The target is a DUF4269 domain-containing protein from Alphaproteobacteria. Its binding site combines an exposed strand, a neighbouring helix and the loops around them. Every structure and binding effect described here is computed, and none has been measured.

Target sequence: MTERPTYQEALRRTNLLRILAPFDPHVVGTLPLGLARPGSDIDIVCCATDRSSVATLLWEHFREADDFALYQWSARGRPVVAKLSTYGWPFEIFVSSTPVQDQAGWRHFEVEKRLLTLGGPAFHTAICALRTGGVKTEPAFARALKLEGDPYAVLYDLFSTSDNQLMRS

Starting design, a 72-residue minibinder: QEEEEKLIRLARRKDGKWTLTIPKSARKKHPDFAKYVSELKERGVVVIVVDDDDDDDAVKLFTKLAKAMLKR

Backbone model:
């Protein structure tokens, strides 16, 4: 009996990163952070001026995939989100006109990766415990660091903070 | 925390039919709106038109999706 492939192998089998190559695709979210739970998505962020062309490209490639869906949100920049399931994995692709380095999803991911590296296994364990208790990722990081305010804004702002300053926390 | 408002939604129903939710403003901006909606409905697509603000990006996405779906 074969379990689903790793998320890296599933990504390879979909050819998603090659299909999206013109749009600066990056895998983000809990899987590359080592924080995944059962049901975690494979999350991809990317950037395109012509988001509608990316949407139709994804529909043409994946319209037969389980649970395929496309959305355009009213949020600033009118991003497009595609969702699909294949190889036993749910995928979410976020398409924005904002350069990836300025996207909240990227900045949260980079800060979280830096903090896990700096905090080592003990910090990783603390984050996992909070997440098992039902706390979402960004709130879990904020709580573990004893940061006040909106967790999403606070972690976003840490992106520009040097590693030296993060260690003093 | 705010509920995300969607301008366009394309999703598959349990019975295999597509549901396409589109903004009402596309009616005013797209000269072939009624034609595309009629043809999509003939193909079994469930088309839902919702009130929304004017949005050129939503009209563009509707146009591209409609053309792609009708080529089948």
């Amino acid at each position: 009996m074969t379990e689903r492939p790793t998320y890296q192998e599933a990504l390879r089998r979909t050819n998603l990163l090659r299909i999206l190559a013109p749009f600066d695709p990056h895998v983000v979210g809990t899987l590359p952070l080592g924080l995944a739970r059962p049901g975690s998505d494979i999350d991809i962020v990317c950037c395109a001026t012509d988001r509608s062309s990316v949407a139709t490209l994804l529909w043409e490639h994946f319209r037969e995939a389980d649970d395929f869906a496309l959305y355009q949100w009213s949020a600033r920049g009118r991003p497009v989100v595609a969702k699909l399931s294949t190889y036993g994995w749910p995928f979410e692709i976020f398409v924005s006109s904002t350069p990836v380095q300025d996207q909240a999803g990227w900045r949260h991911f980079e800060v979280e990766k830096r903090l896990l590296t700096l905090g080592g296994p003990a910090f990783h364990t603390a984050i996992c415990a909070l997440r098992t208790g039902g706390v979402k990722t960004e709130p879990a990081f904020a709580r573990a660091l004893k940061l006040e305010g909106d967790p999403y804004a606070v972690l976003y702002d840490l992106f520009s903070t040097s590693d030296n300053q993060l260690m003093r926390s | 925390q705010e509920e995300e408002e969607k301008l366009i939604r394309l999703a598959r129903r349990k019975d295999g039919k597509w549901t396409l939710t589109i903004p009402k403003s596309a009616r005013k901006k797209h000269p072939d709106f009624a034609k595309y909606v009629s043809e999509l409905k003939e193909r079994g697509v469930v088309v839902i038109v919702v009130d929304d603000d004017d949005d050129d990006d939503a009209v563009k996405l509707f146009t591209k999706l409609a053309k792609a779906m009708l080529k089948r």

The binder lays its first strand alongside the target's L70 to Q72, and its third helix against the target's S52 to W59. Each round alters the binder and compares it with the baseline, the best design so far.

Does changing A to M at position 11, W to D at 18 and A to I at 68 do anything to binding? A11 grazes the target's F68 and A69, W18 rests on its W59, R63 and F68, and A68 touches its W59. Yes, predicted binding weakens. M11 gains packing and a backbone hydrogen bond to the target's L70, and I68 meets its T56, but D18 hardly reaches its W59. Losing the large aromatic ring is a plausible cause, though this round cannot separate the changes.

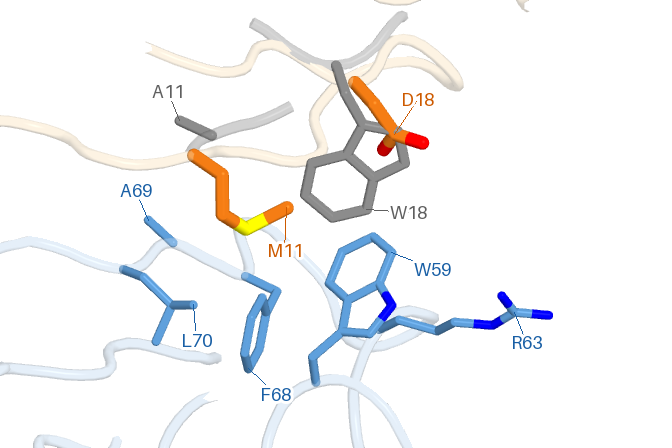
A to M at 11 and W to D at 18 near the target's W59, R63, F68 and L70, with old side chains gray, new ones orange and target residues blue. In every panel, a dashed line is a polar contact in that particular model; a bond that most other predictions lack is treated as absent in the text.

What would you expect from L to Q at position 61, where the leucine lies against the target's S52 and Q72? Expect weaker binding, likely. Q61 keeps both contacts and adds a hydrogen bond to that serine, which may not repay the cost of taking a polar group out of water.

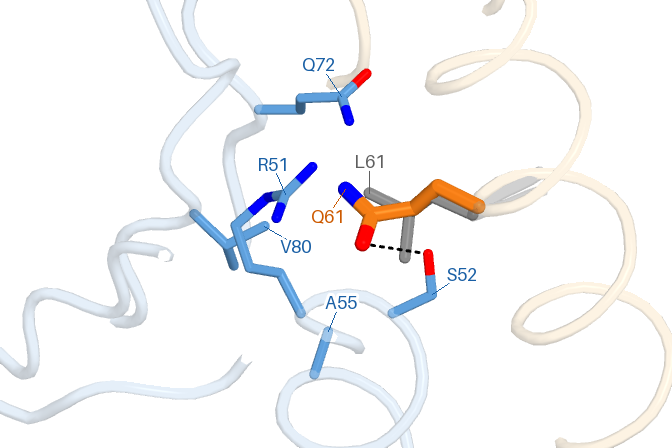
L to Q at 61 beside the target's S52 and Q72.

Is a variant with A to L at position 11, replacing that light touch on the target's F68 and A69, predicted to bind better? No, it is predicted comparable. L11 packs against the target's W59 and L70 and forms a backbone hydrogen bond with the latter, yet these contacts bring no evident gain.

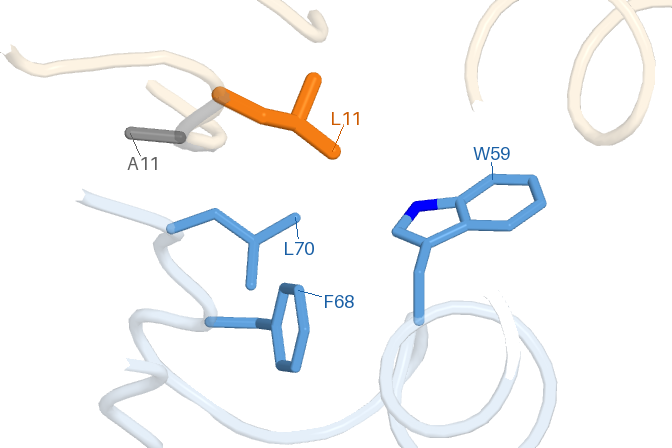
A to L at 11 near the target's W59, F68 and L70, with the old binder overlaid on the new pose.

Does combining L to Q at position 61, K to L at 64 and R to K at 72 affect binding? L61 sits on the target's S52 and Q72, K64 forms a salt bridge with its D50 and contacts its S52 and S53, and R72 has no steady partner. Yes, the modelled binding is weaker. Q61 again hydrogen-bonds to the target's S52, L64 keeps only packing on that serine, and K72 reaches the target's W59 and R63. The glutamine is unfavourable alone, so it may be enough to explain this.

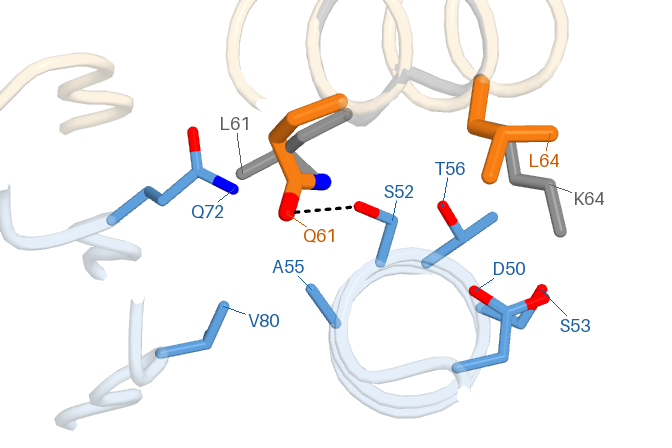
L to Q at 61 and K to L at 64 near the target's D50, S52, S53 and Q72.

What should follow from A to S at position 11, M to Q at 69 and R to Y at 72? A11 skims the target's F68 and A69, M69 leans on its W59, and R72 makes no lasting contact. Expect binding to weaken. S11 meets the target's A69, Q69 stays on its W59, and Y72 lies against its W59 and R63. A polar amide may suit the tryptophan less than methionine does, but no change is isolated.

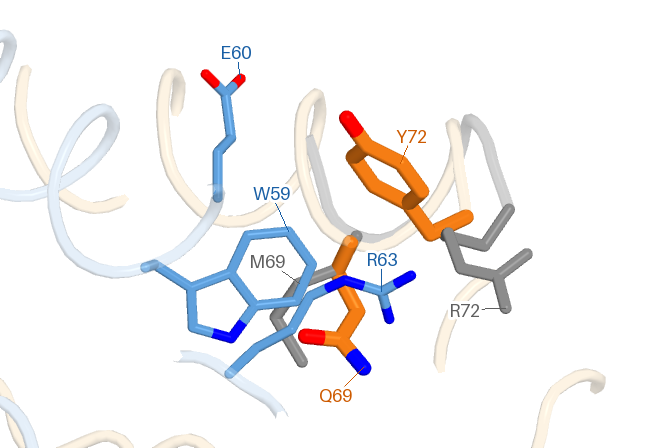
R to Y at 72 and M to Q at 69 by the target's W59, E60 and R63.

Is the variant with L to N at position 7 predicted to be the better binder? L7 makes a backbone hydrogen bond with the target's Q72 and nestles among its W73, S74 and R78. No, it is predicted worse. N7 keeps the backbone bond but packs only against the serine, suggesting that the leucine's nonpolar bulk matters.

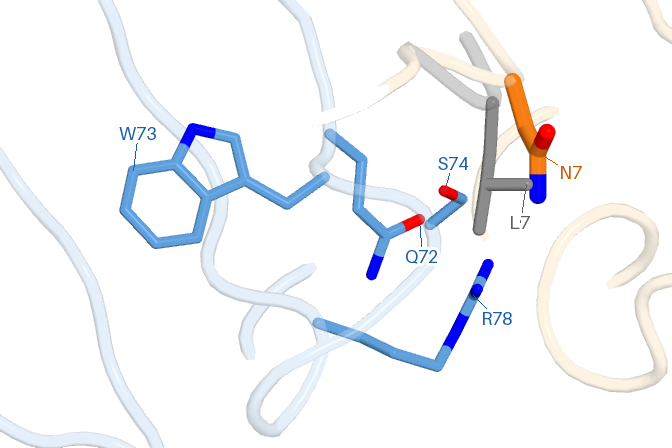
L to N at 7 among the target's Q72, W73, S74 and R78.

Does D to R at position 55, where the aspartate forms a salt bridge with the target's R78, alter binding? Yes, it is predicted to weaken it. R55 puts two positive charges close together, probably turning attraction into repulsion. The binder's D57 also loses its salt bridge to the target's R51.

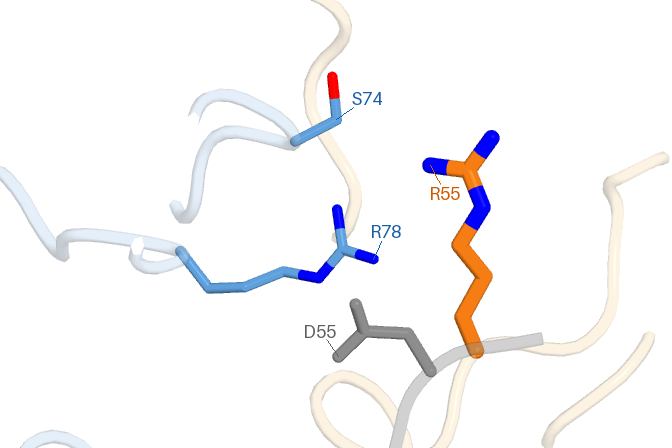
D to R at 55 near the target's S74 and R78.

What would you expect from I to T at position 8, where the isoleucine both packs against the target's Q72 and pairs with its backbone? Expect stronger binding, probably, and this design becomes the baseline. T8 keeps the backbone bond without the packing. The binder's K6 takes over from E5 in bonding to the target's S74, and L7 reaches the target's Y71. The strand may settle more comfortably, but the contacts offer no clear explanation.

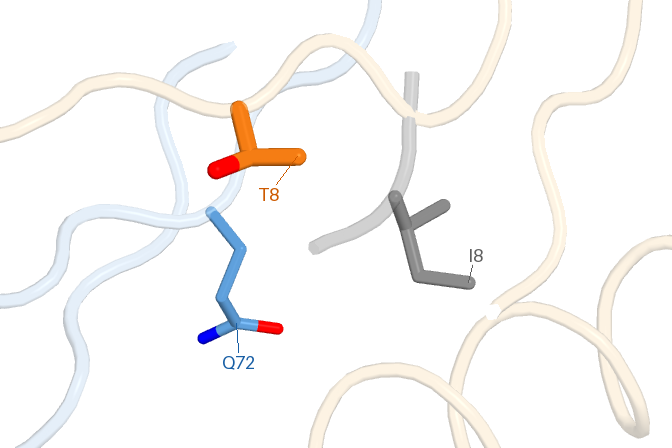
I to T at 8 beside the target's Q72, with the old binder overlaid on the new pose.

Is a variant with R to G at position 9, K to E at 60 and L to I at 65 predicted to bind better? R9 lies on the target's Y71, K60 forms a salt bridge with its D50, and L65 touches its W59 and L70. No, it is predicted worse. G9 scarcely meets the tyrosine, and E60 hydrogen-bonds to the target's S52 but brings a negative charge near its D50. I65 keeps the leucine's contacts and adds the target's T56. Repulsion, lost packing and a more flexible strand could each contribute.

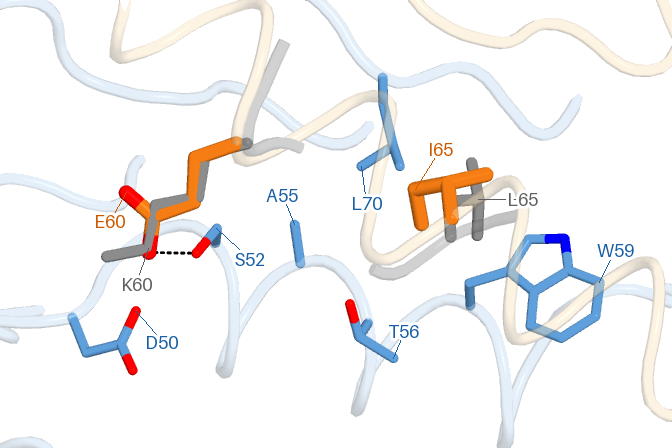
L to I at 65 and K to E at 60 near the target's D50, S52, T56, W59 and L70.

Does R to V at position 9, replacing the arginine on the target's Y71, make a difference? Yes, computed binding falls. V9 still touches the ring, but the binder's D57 loses its salt bridge to the target's R78. Arginine's long, charged side chain may suit an aromatic face better than a short one does.

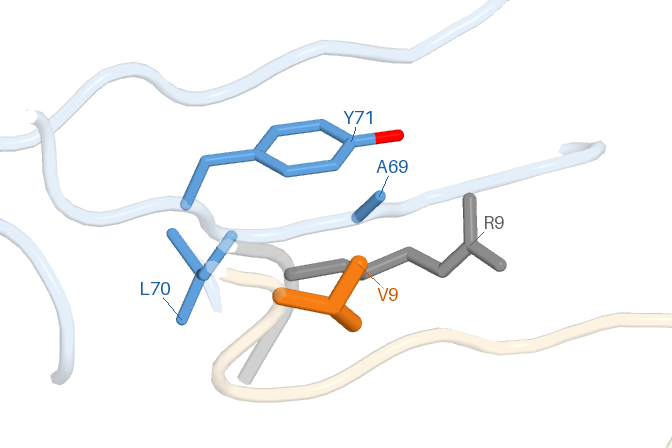
R to V at 9 beside the target's A69, L70 and Y71.

What would you expect from E to N at position 5, K to Y at 6 and R to V at 9? E5 brushes the target's W73 to A75, K6 hydrogen-bonds through its backbone to the target's S74, and R9 rests on the target's Y71. Expect weaker binding, likely. N5 packs against the target's W73 and A75 and Y6 keeps the serine bonds, while V9 barely reaches the target's Y71. The valine, unfavourable alone, may account for the loss.

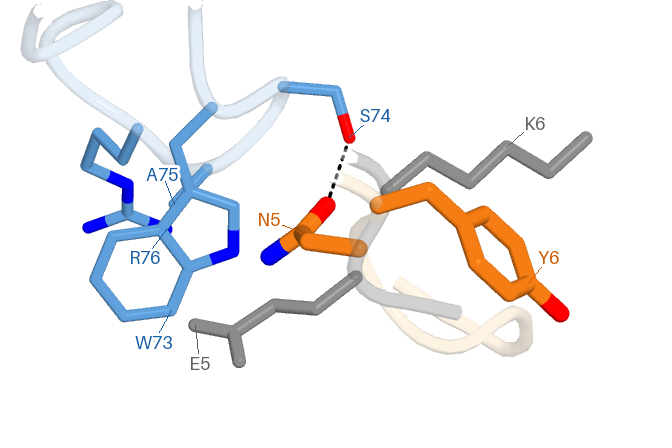
K to Y at 6 and E to N at 5 near the target's W73, S74 and A75.

Is the variant with K to S at position 64 predicted to be better? K64 has a salt bridge to the target's D50 and hydrogen bonds to its S52 and S53. No, it is predicted comparable. S64 trades all of these for a hydrogen bond to the target's T56. The lysine's bridge seems dispensable, perhaps because the binder's K60 pairs with the same aspartate.

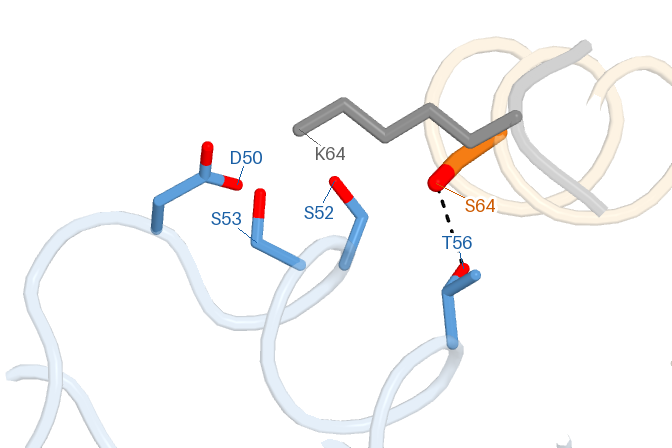
K to S at 64 near the target's D50, S52, S53 and T56.

Does T to L at position 8, where the threonine pairs with the backbone of the target's Q72, do anything to binding? Not really, the prediction is neutral. L8 keeps that bond, so threonine's polarity is unlikely to explain its earlier gain. Unlike isoleucine, neither residue packs against the glutamine.

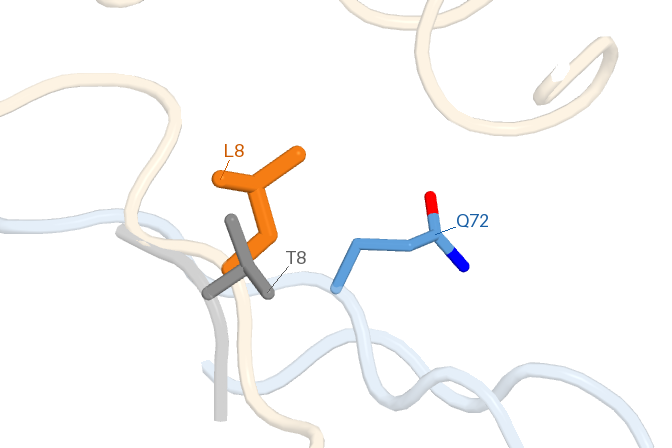
T to L at 8 beside the target's Q72.

What should follow from K to Y at position 6, T to L at 8 and R to Q at 72? K6 bonds to the target's S74, T8 pairs with the target's Q72, and the binder's R72 now lies against the like-charged R63 of the target. Expect stronger binding, and all three changes enter the baseline. Y6 packs against the target's Y71 and W73, E5 resumes bonding to its S74, and L8 keeps the strand pairing. The binder's new Q72 rests on the target's W59 and hydrogen-bonds to its R63. Since L8 is neutral alone, aromatic packing and relief of repulsion are the likelier causes, though neither is isolated.

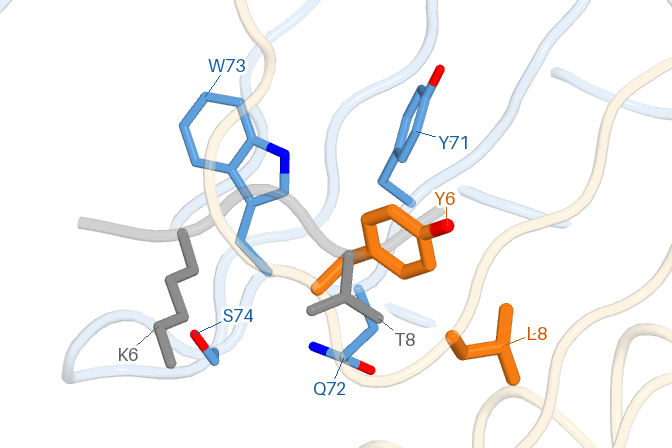
K to Y at 6 and T to L at 8 along the target's Y71 to S74, with the old binder overlaid on the new pose.

Is a variant with L to P at position 7, R to K at 12 and L to F at 61 predicted to bind better? L7 pairs with the target's Q72 and touches its S74 and R78, R12 bonds to the backbone of its R63, and L61 sits on its S52 and Q72. No, it is predicted worse. K12 keeps its bond and F61 adds the target's A55 and V80, but P7 retains only the serine contact. Proline has no backbone NH to offer for strand pairing, making it the likeliest of the three causes.

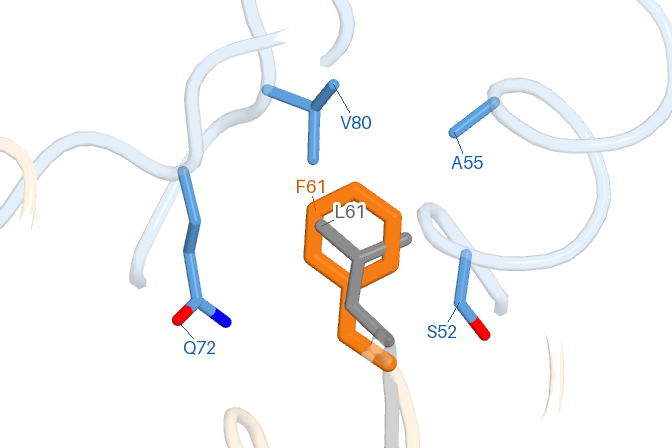
L to F at 61 among the target's S52, A55, Q72 and V80.

The best design overall carries K to Y at position 6, I to L at 8 and R to Q at 72. Its modelled interface is confident, and it is predicted to bind far better than the start.

Final design: QEEEEYLLRLARRKDGKWTLTIPKSARKKHPDFAKYVSELKERGVVVIVVDDDDDDDAVKLFTKLAKAMLKQ

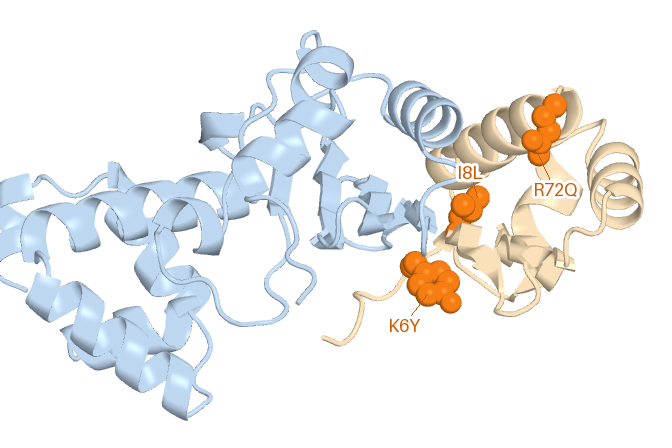
The final complex, with the target pale blue, the binder pale orange and side chains that differ from the start as orange spheres.

The predictions favour a binder that pairs backbones with the target's L70 and Q72 through positions 7, 8 and 10. They prefer leucine at 7, threonine or leucine over isoleucine at 8, and arginine at 9 against the target's Y71. On the helix side, they favour leucine over glutamine at 61 and an acidic residue at 55 facing the target's R78.

Evidence from combined changes also supports W18 and M69 around the target's W59, K60 opposite its D50, Y6 against its Y71 and W73, and a neutral glutamine at 72 beside its R63. Positions 11 and 64 tolerate leucine and serine respectively. The models argue against like charges near the target's R78, and probably its D50 and R63, against proline in the pairing strand, and against polar amides in place of the leucines at 7 and 61.